The target was a type II toxin-antitoxin system death-on-curing family toxin from Corynebacterium.

Target sequence: MPSENKGPTDEEKVADFLVRTACSLNKQCKNRVEGNNHVHAYSGYAVDMPSLESAIFAPFQVIMGQERRPGIYDRAAALLVHVAKAHAFHDGNKRTALHLAIFYLRLNGITVRPTPNAEAGADLVISVTSSEEDLDALVDYVSTTLIKWTTLNRG

Starting minibinder sequence: MFNIDDEEDSKKLSALASPETLKKLKEKIKSGEDAFDVIAPFIAFDDDVDLTPEQFEILRKILAKFE

Backbone model:
Amino acid sequence: MPSENKGPTDEEKVADFLVRTACSLNKQCKNRVEGNNHVHAYSGYAVDMPSLESAIFAPFQVIMGQERRPGIYDRAAALLVHVAKAHAFHDGNKRTALHLAIFYLRLNGITVRPTPNAEAGADLVISVTSSEEDLDALVDYVSTTLIKWTTLNRG
Amino acid sequence: MFNIDDEEDSKKLSALASPETLKKLKEKIKSGEDAFDVIAPFIAFDDDVDLTPEQFEILRKILAKFE
């Protein structure tokens, strides 16, 4: 395996950017909490950064010269599943995971809305966190769902 | 690397949203909020609305300045 000390690859730069993004999204969850309740100020709890980084870097791993999750929908789905299950934040893990996946699709040229509505997106993440299916099965399910939603939203 | 005082960066931001939304974003950045913390959630939390391809490309160019 090549040394990781030669500076970050393009994929590592994207993953690092997504880690920063996830933290920013989680900070803003207090301003978008149900009922627009601003009394839920940031609690000051530390983020489990090793868990967050592990969850976000996993979709971008290259094994034996091949990307593990090469499609944009597969990568977005893996981000959603891994972040939702990593529990790196004290609160807002589901919302952060959903919006990070949406952010990734947006970065990659998905101009139509990725979900039919916010409730559908929330229900998707809840089904992921409540499921005992293996992670690859959940990623396939989420990827297929996002493809279906963006296809319908174009029409 | 995003700089609200740079004419090109400011023009890109001004292309993104309604005048009312743009004013809010600019006010937050000028008040001292980190520009990334203001702009990135704008993309993510508008997940149930369409963006024009031009708007999205401009926003992506802005986000690239934070890399």
């Amino acid at each position: 395996m090549p040394s990781e000390n030669k500076g970050p690859t393009d994929e590592e730069k994207v993953a690092d950017f997504l880690v920063r993004t996830a933290c920013s999204l989680n900070k803003q969850c207090k301003n978008r909490v149900e009922g627009n309740n601003h009394v839920h100020a940031y609690s000051g709890y530390a983020v489990d950064m090793p868990s967050l980084e592990s969850a976000i870097f996993a979709p971008f791993q290259v094994i034996m010269g091949q990307e593990r999750r090469p499609g944009i929908y597969d990568r977005a789905a893996a981000l959603l599943v891994h972040v939702a299950k990593a529990h790196a934040f004290h609160d807002g893990n589901k919302r952060t995971a959903l919006h990070l996946a949406i952010f990734y699709l947006r970065l990659n040229g998905i101009t139509v809305r990725p979900t039919p509505n916010a409730e559908a997106g929330a229900d998707l993440v809840i089904s992921v966190t409540s499921s005992e299916e293996d992670l690859d099965a959940l990623v396939d399910y989420v990827s297929t769902t996002l493809i279906k939603w963006t296809t319908l939203n174009r029409g | 690397m995003f700089n609200i005082d740079d004419e090109e960066d400011s023009k890109k931001l001004s292309a993104l949203a309604s005048p009312e939304t743009l004013k809010k974003l600019k006010e937050k950045i000028k008040s001292g909020e980190d520009a990334f913390d203001v702009i990135a959630p704008f993309i993510a939390f508008d997940d149930d609305v369409d963006l024009t391809p031009e708007q999205f490309e401009i926003l992506r160019k802005i986000l690239a300045k934070f890399e």

Nothing here was measured in a laboratory: the structures and the effects on binding were all computed predictions.

The first candidate carried p.Ala40Val, in the binder's third helix, and p.Asp50Ser, in the following loop, and it was predicted to bind better than the starting design. Ala40 had only grazed the target, whereas the larger valine rested against the target's Thr21 and Phe103. Ser50 kept a hydrogen bond to the backbone of target Arg113 but gave up the salt bridge to that residue and the packing against Val112. Better filling of a nonpolar patch may have outweighed those losses, though neither edit was tested alone. This design became the template, the best so far and the base for further edits.

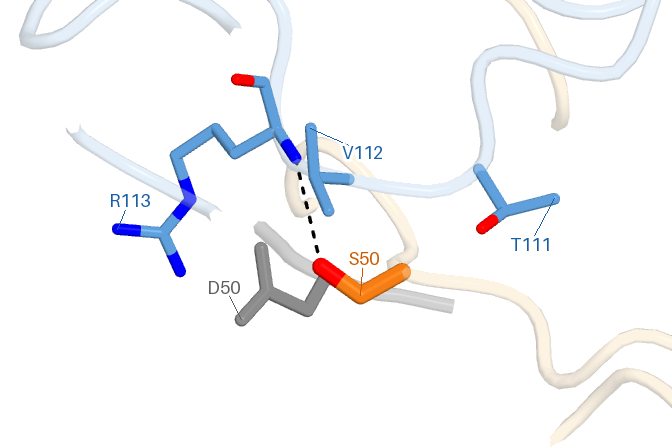
The p.Asp50Ser edit beside target Thr111, Val112 and Arg113, with the old side chain gray, the new one orange and target residues blue. In every panel, a dashed line is a polar contact in that particular model; the description keeps to bonds found in a majority of the models.

Next came p.Phe36Tyr and p.Asp37Asn, neighbours in the third helix, which were expected to reduce affinity sharply. In the template, Phe36 lay against the target's Phe17, Arg20, Thr21 and Ser24, while Asp37 made a hydrogen bond to target Ser24 and a salt bridge to Lys27. The candidate could not be placed reliably on the target, so its contacts were unknown. The added hydroxyl, the missing negative charge or both could have been responsible.

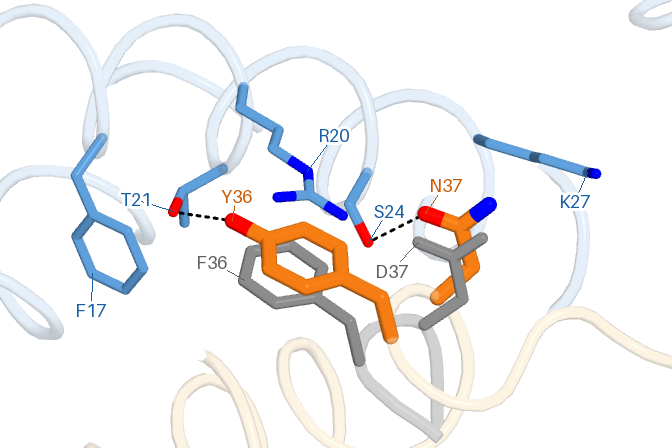
The p.Phe36Tyr and p.Asp37Asn edits with target Phe17, Arg20, Thr21, Ser24 and Lys27.

With p.Thr52Asp in the loop and p.Leu63Ser in the fourth helix, the design was predicted to bind far worse than the template. Thr52 had merely brushed target Thr111, but Leu63 had leaned on the target's Phe17 and Phe103. No dependable arrangement of the complex emerged. A small polar serine is a poor substitute for leucine against aromatic rings, which made that edit the likelier cause.

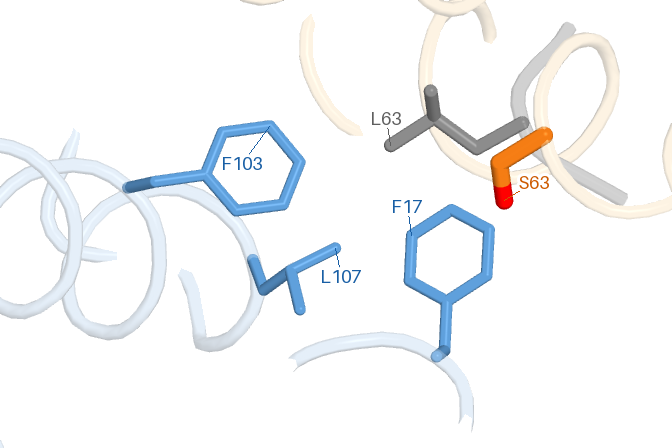
The p.Leu63Ser edit, with the candidate laid onto the template's pose, near target Phe17, Phe103 and Leu107.

The pair p.Phe45Tyr and p.Ser50Asn was predicted to leave binding about the same. At the end of the third helix, Phe45 had nestled among the target's Leu25, Gln28, Cys29, Arg32 and His99. Tyrosine kept the packing with Leu25 and His99 and added a hydrogen bond to the Leu25 backbone. In the binder's loop, Asn50 lost serine's bond to target Arg113, and Leu51 lost its backbone bond to target Thr111. Gains and losses may have cancelled, and the template was kept.

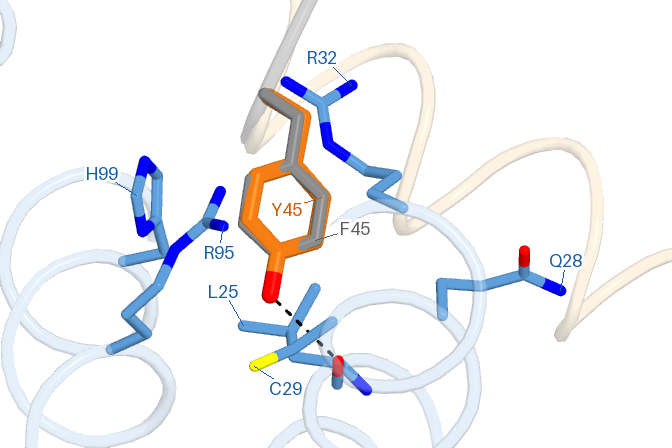
The p.Phe45Tyr edit among target Leu25, Gln28, Cys29, Arg32, Arg95 and His99.

A candidate combining p.Phe36Tyr with p.Ser50Tyr was predicted to bind much worse. It altered both the ring facing target Phe17 and Thr21 and the small loop residue bonded to target Arg113, and its position on the target was uncertain. Tyr36 had now appeared twice with this result, suggesting that its site tolerated a hydroxyl poorly, although a second edit was present each time.

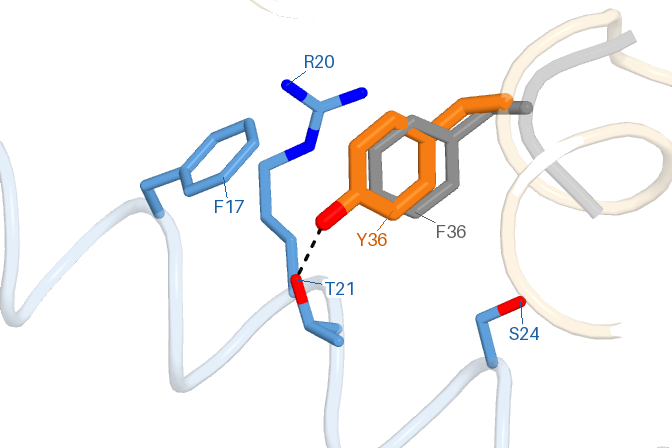
The p.Phe36Tyr edit facing target Phe17, Arg20, Thr21 and Ser24.

The third-helix edits p.Asp37Leu and p.Ala44Val were predicted to diminish binding greatly. Leucine could offer neither aspartate's hydrogen bond to target Ser24 nor its salt bridge to Lys27. The binder's Ala44 had sat against target Leu25 and Phe103, close enough for a backbone hydrogen bond to His99, so a branched valine may have crowded the site. Without a trustworthy model of the complex, both explanations remained inferences.

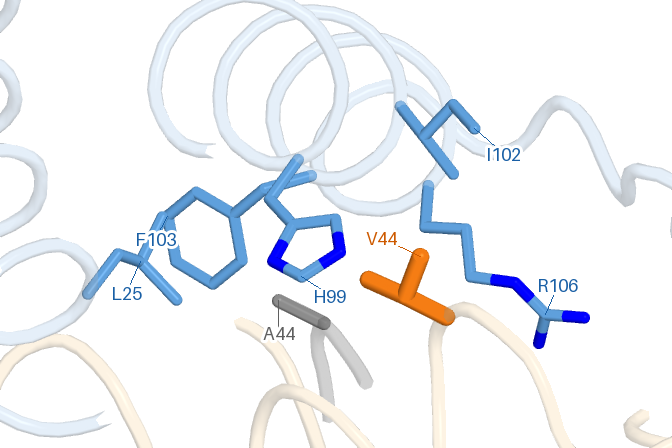
The p.Ala44Val edit amid target Leu25, His99, Ile102, Phe103 and Arg106.

Then p.Ala44Leu was paired with p.Phe56His, and the candidate was predicted to bind worse. Leucine added bulk where alanine had fitted against target Leu25 and Phe103. In the fourth helix, the more polar histidine replaced a ring that had covered the target's Leu107, Asn108, Gly109 and Thr111. The binder's placement was again unresolved, and the two effects could not be separated.

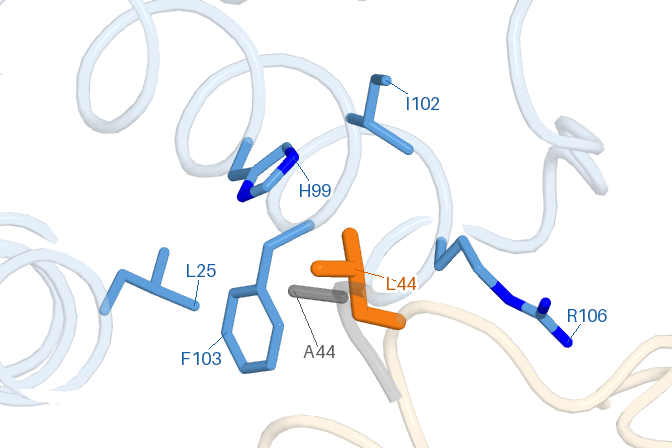
The p.Ala44Leu edit with target Leu25, His99, Ile102, Phe103 and Arg106.

Together, p.Lys28Arg in the second helix and p.Pro41Gly in the third were expected to enhance affinity. The edited side chains did not explain why. Lys28 had made no lasting contact, and arginine put a positive charge near the target's own Arg32, while glycine gave up most of proline's packing on target Leu25 and Gln28. Elsewhere, the binder's Asp37 regained a backbone hydrogen bond to target Gln28, and its Ile43 and Val49 settled against target Arg106, although some polar loop contacts disappeared. Removing a proline may have let the helix seat differently. Both edits were carried into the template.

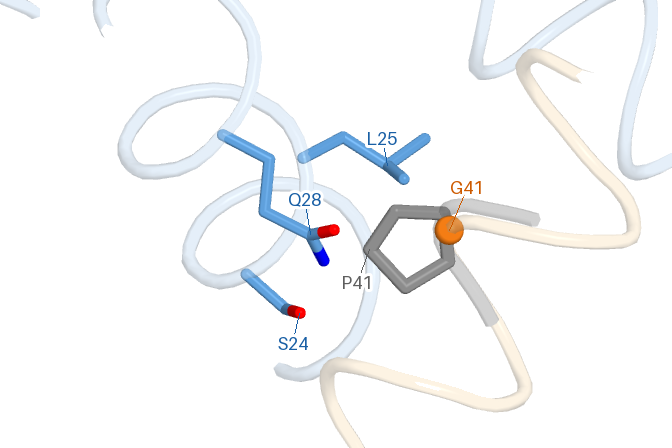
The p.Pro41Gly edit opposite target Ser24, Leu25 and Gln28.

In the loop, p.Asp47Trp and p.Val49Asp were predicted to diminish binding relative to this new template. Asp47 had made only glancing contacts, and Trp47 gained a backbone hydrogen bond to target Arg106. However, Asp49 lost valine's packing against that arginine, and the binder's Ile43 also stopped packing there. Its Ala44 lost contacts with target Leu25 and His99 as well. A new salt bridge from binder Asp46 to target Arg32 apparently did not compensate.

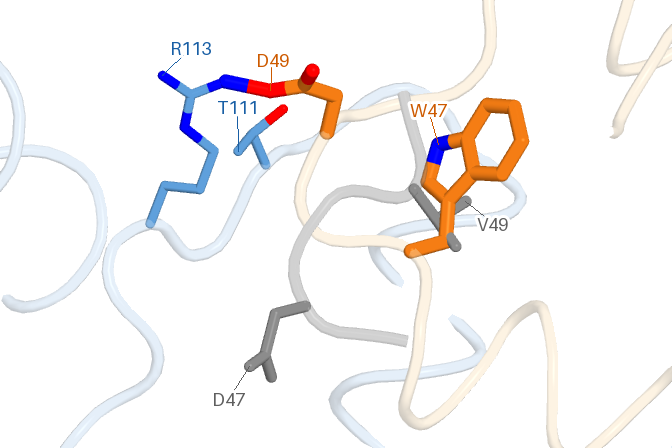
The p.Asp47Trp and p.Val49Asp edits, with the old binder laid onto the new pose, near target Thr111 and Arg113.

The loop edit p.Asp48Asn and the fourth-helix edit p.Phe56Val were predicted to boost binding substantially. Asp48 had lacked a stable partner, and the neutral Asn48 only skimmed target Arg113. Val56 made lighter contact than phenylalanine, which had lain across target Leu107, Asn108 and Gly109. The visible gain was one helical turn away, where the binder's Arg60 now packed against target Leu107 and hydrogen-bonded to Asn108. The smaller valine may have made room for this, though the removal of a loop charge could also have mattered. The candidate became the template.

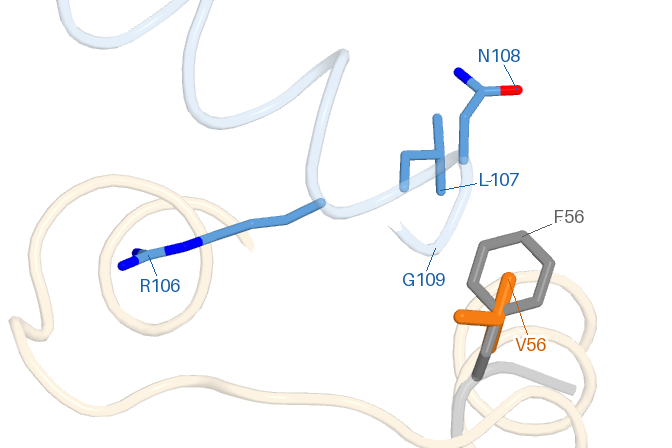
The p.Phe56Val edit beside target Arg106, Leu107, Asn108 and Gly109.

A candidate with p.Glu33Ile and p.Asp46Pro, in the loops flanking the third helix, was predicted to bind far worse. Binder position 33 had no regular contact with the target before or after. Pro46 reached target Ile102 but lost aspartate's backbone hydrogen bond to Arg106, and the binder's Ile43 and Val49 no longer packed against that arginine. Proline's rigid backbone may have reshaped the loop, which also lost the bond between its Ser50 and target Thr111.

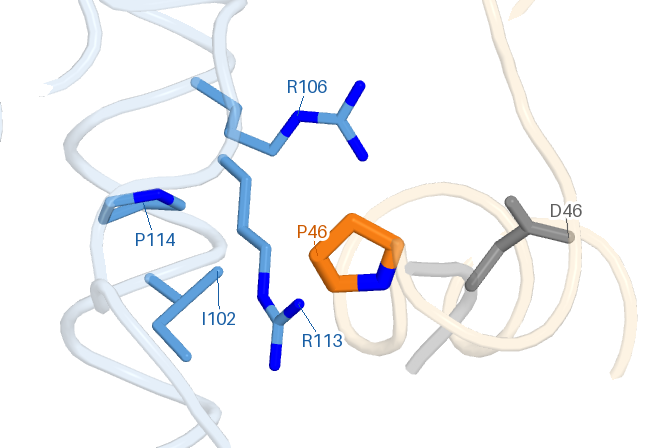
The p.Asp46Pro edit near target Ile102, Arg106, Arg113 and Pro114.

Introducing p.Phe36Met and p.Ile43Glu into the third helix was expected to reduce affinity severely. Methionine replaced the flat ring beside target Phe17 with a flexible chain. Glutamate put a charge where isoleucine had pressed against the target's Phe103 and Arg106. An arginine might seem a natural partner for it, but the cost of burying a charge beside Phe103 may have dominated. No reliable bound structure was available to check that idea.

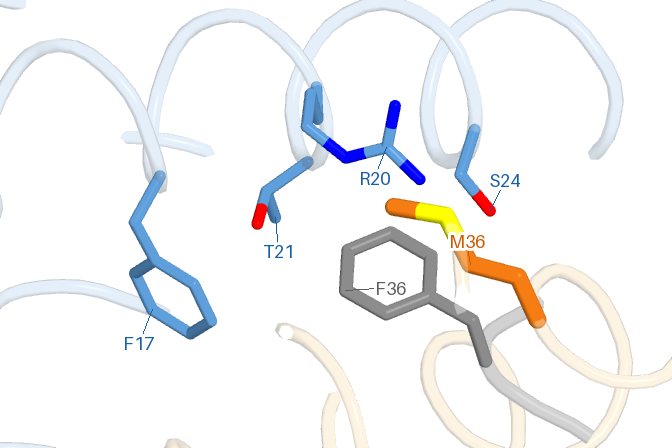
The p.Phe36Met edit with target Phe17, Arg20, Thr21 and Ser24.

The larger side chains of p.Phe36Trp and p.Ala44Met were predicted to diminish binding strongly. Trp36 still met target Phe17, Arg20 and Thr21, but no longer Ser24. Met44 added target Ile102 to alanine's packing partners while losing the backbone hydrogen bond to His99. Along the same helix, the binder's Val40, Ile43 and Phe45 lost their packing with target Phe103, Arg106 and Gln28, respectively. The extra bulk seemed to have shifted the helix at its neighbours' expense.

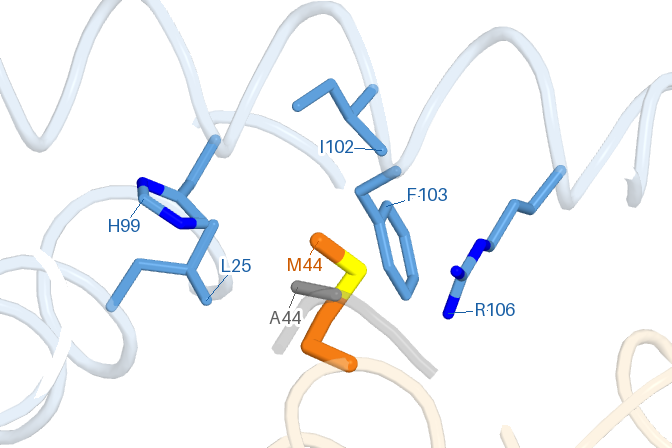
The p.Ala44Met edit among target Leu25, His99, Ile102, Phe103 and Arg106.

When p.Glu33Pro was combined with p.Phe66Met, near the end of the fourth helix, the design was predicted to bind much worse. The contacts offered little explanation. Pro33, like glutamate, had no steady partner, and Met66 preserved the backbone hydrogen bond to target Arg20. Only the packing of binder Arg60 on target Leu107 was lost. An effect on the binder's own fold was possible.

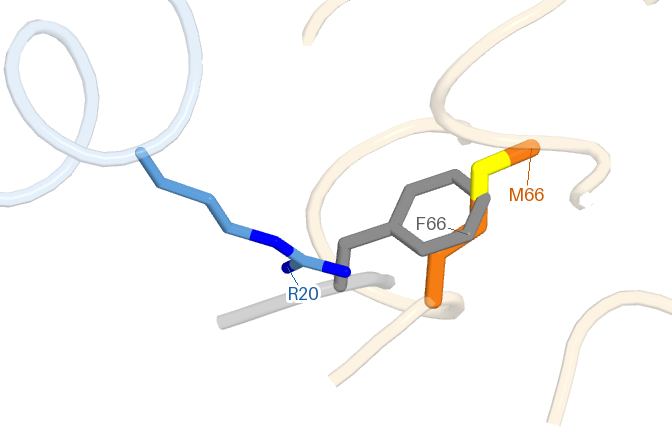
The p.Phe66Met edit next to target Arg20.

The edits p.Glu33Ala and p.Phe36Val were expected to reduce affinity by a wide margin. Binder position 33 again stayed out of the interface. Val36 scarcely reached target Arg20 and Ser24 and left Phe17 and Thr21 behind, so it was probably too short to replace the ring. Still, every candidate that replaced Glu33 had fared very poorly, and a contribution from that loop position could not be excluded.

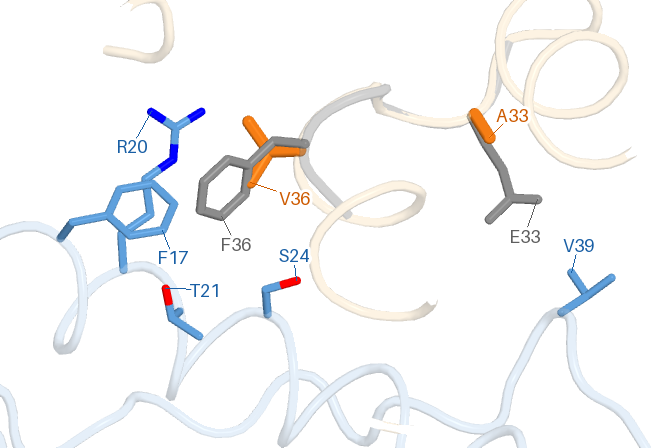
The p.Phe36Val and p.Glu33Ala edits with target Phe17, Arg20, Thr21, Ser24 and Val39.

A candidate bearing p.Phe36Leu and p.Ile43Val was predicted to bind worse. Val43 retained isoleucine's contacts with target Phe103 and Arg106, including the backbone hydrogen bond. Leu36 held on to target Phe17 but no longer packed against Arg20, Thr21 or Ser24. That pointed toward position 36, where being hydrophobic seemed insufficient without the breadth of a ring.

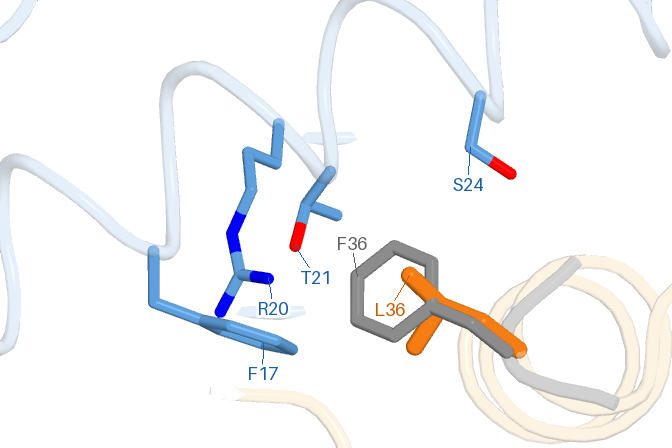
The p.Phe36Leu edit facing target Phe17, Arg20, Thr21 and Ser24.

Charges were added with p.Phe36Arg and the loop edit p.Leu51Glu, which together were predicted to diminish binding greatly. Arg36 lay along target Phe17 and Arg20 but lost the ring's contacts with Thr21 and Ser24, and its charge probably repelled Arg20. Glu51 formed a salt bridge with target Arg113, where leucine had hardly engaged the target. That gain came with the loss of the neighbouring Ser50's hydrogen bond to target Thr111.

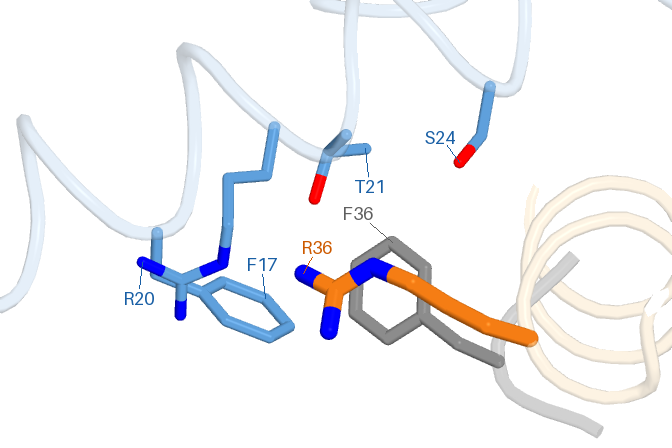
The p.Phe36Arg edit beside target Phe17, Arg20, Thr21 and Ser24.

With both p.Phe36Leu and p.Ala44Leu, the binder was predicted to bind far worse. The template's ring against target Phe17 and its small alanine against target Leu25, His99 and Phe103 were both gone, and no convincing placement was found. Each leucine had previously accompanied a milder decline, consistent with costs accumulating along the helix, although the partner edits had differed.

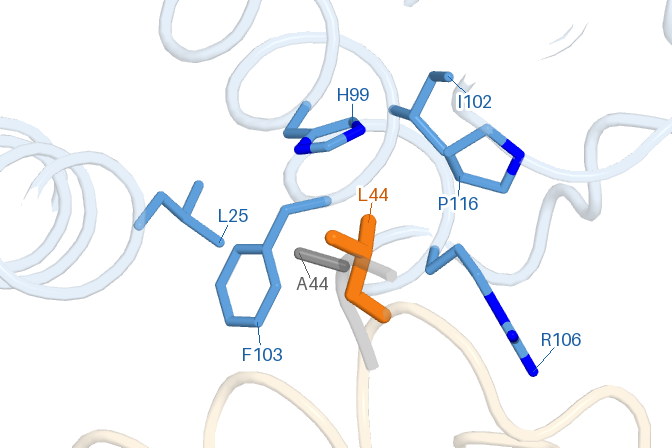
The p.Ala44Leu edit amid target Leu25, His99, Ile102, Phe103, Arg106 and Pro116.

Pairing p.Phe36Leu with the loop edit p.Asp47Ile was expected to reduce affinity steeply. Leu36 reached target Phe17 and Arg20 but missed Thr21 and Ser24. Ile47 exchanged aspartate's contact with target Pro114 for a backbone hydrogen bond to Arg106. Meanwhile, the binder's Ala44 lost its packing on target Leu25 and Phe103 and its bond to His99, suggesting that the end of the helix had moved. The template stayed unchanged.

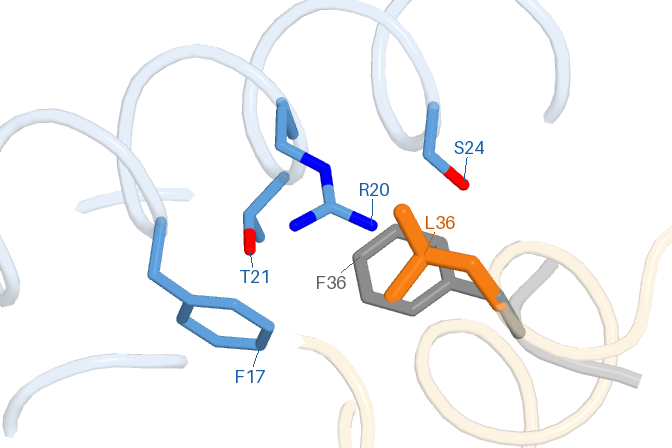
The p.Phe36Leu edit near target Phe17, Arg20, Thr21 and Ser24.

The best design overall was therefore the tenth candidate, which carried p.Lys28Arg, p.Ala40Val, p.Pro41Gly, p.Asp48Asn, p.Asp50Ser and p.Phe56Val. It was predicted to bind far better than the starting design, and its interface was modelled with confidence.

Final sequence: MFNIDDEEDSKKLSALASPETLKKLKERIKSGEDAFDVIVGFIAFDDNVSLTPEQVEILRKILAKFE

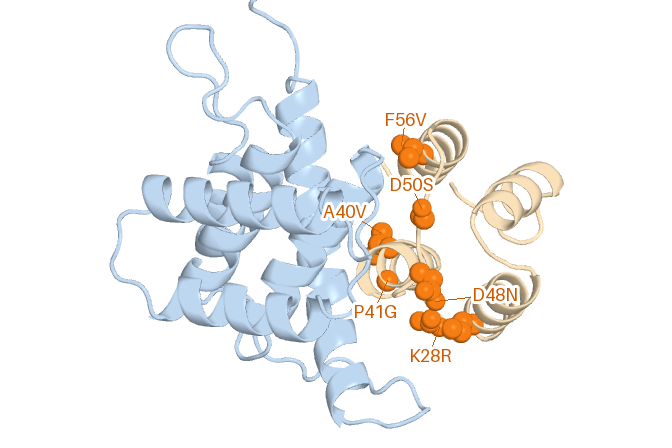
The whole final complex, with the target pale blue, the binder pale orange and the side chains that differ from the start as orange spheres.

What the predictions favoured against this target was, above all, a closely fitting third helix. They preferred phenylalanine at binder position 36, spanning target Phe17, Arg20, Thr21 and Ser24, and aspartate at 37 for target Ser24 and Lys27. The binder's nonpolar Val40 and Ile43 and its small Ala44 gathered around target Phe103. An aromatic ring at 45 met target Leu25 and His99, and tyrosine appeared tolerable there. Beyond that helix, the binder's Asp46 backbone and Val49 held target Arg106, its Ser50 bonded to target Thr111, its Arg60 engaged target Leu107 and Asn108, and its hydrophobic Leu63 covered target Phe17. Smaller residues at binder positions 41 and 56 accompanied predicted gains despite touching the target less.

The predictions disfavoured every tested replacement of the binder's Phe36, Asp37 and Glu33, along with larger side chains at 44, negative charges at 43 and 49, proline at 46 and serine at 63. Because edits always came in pairs, these preferences remained inferences, best supported where the pattern recurred: keep the phenylalanine at 36, and keep position 44 small.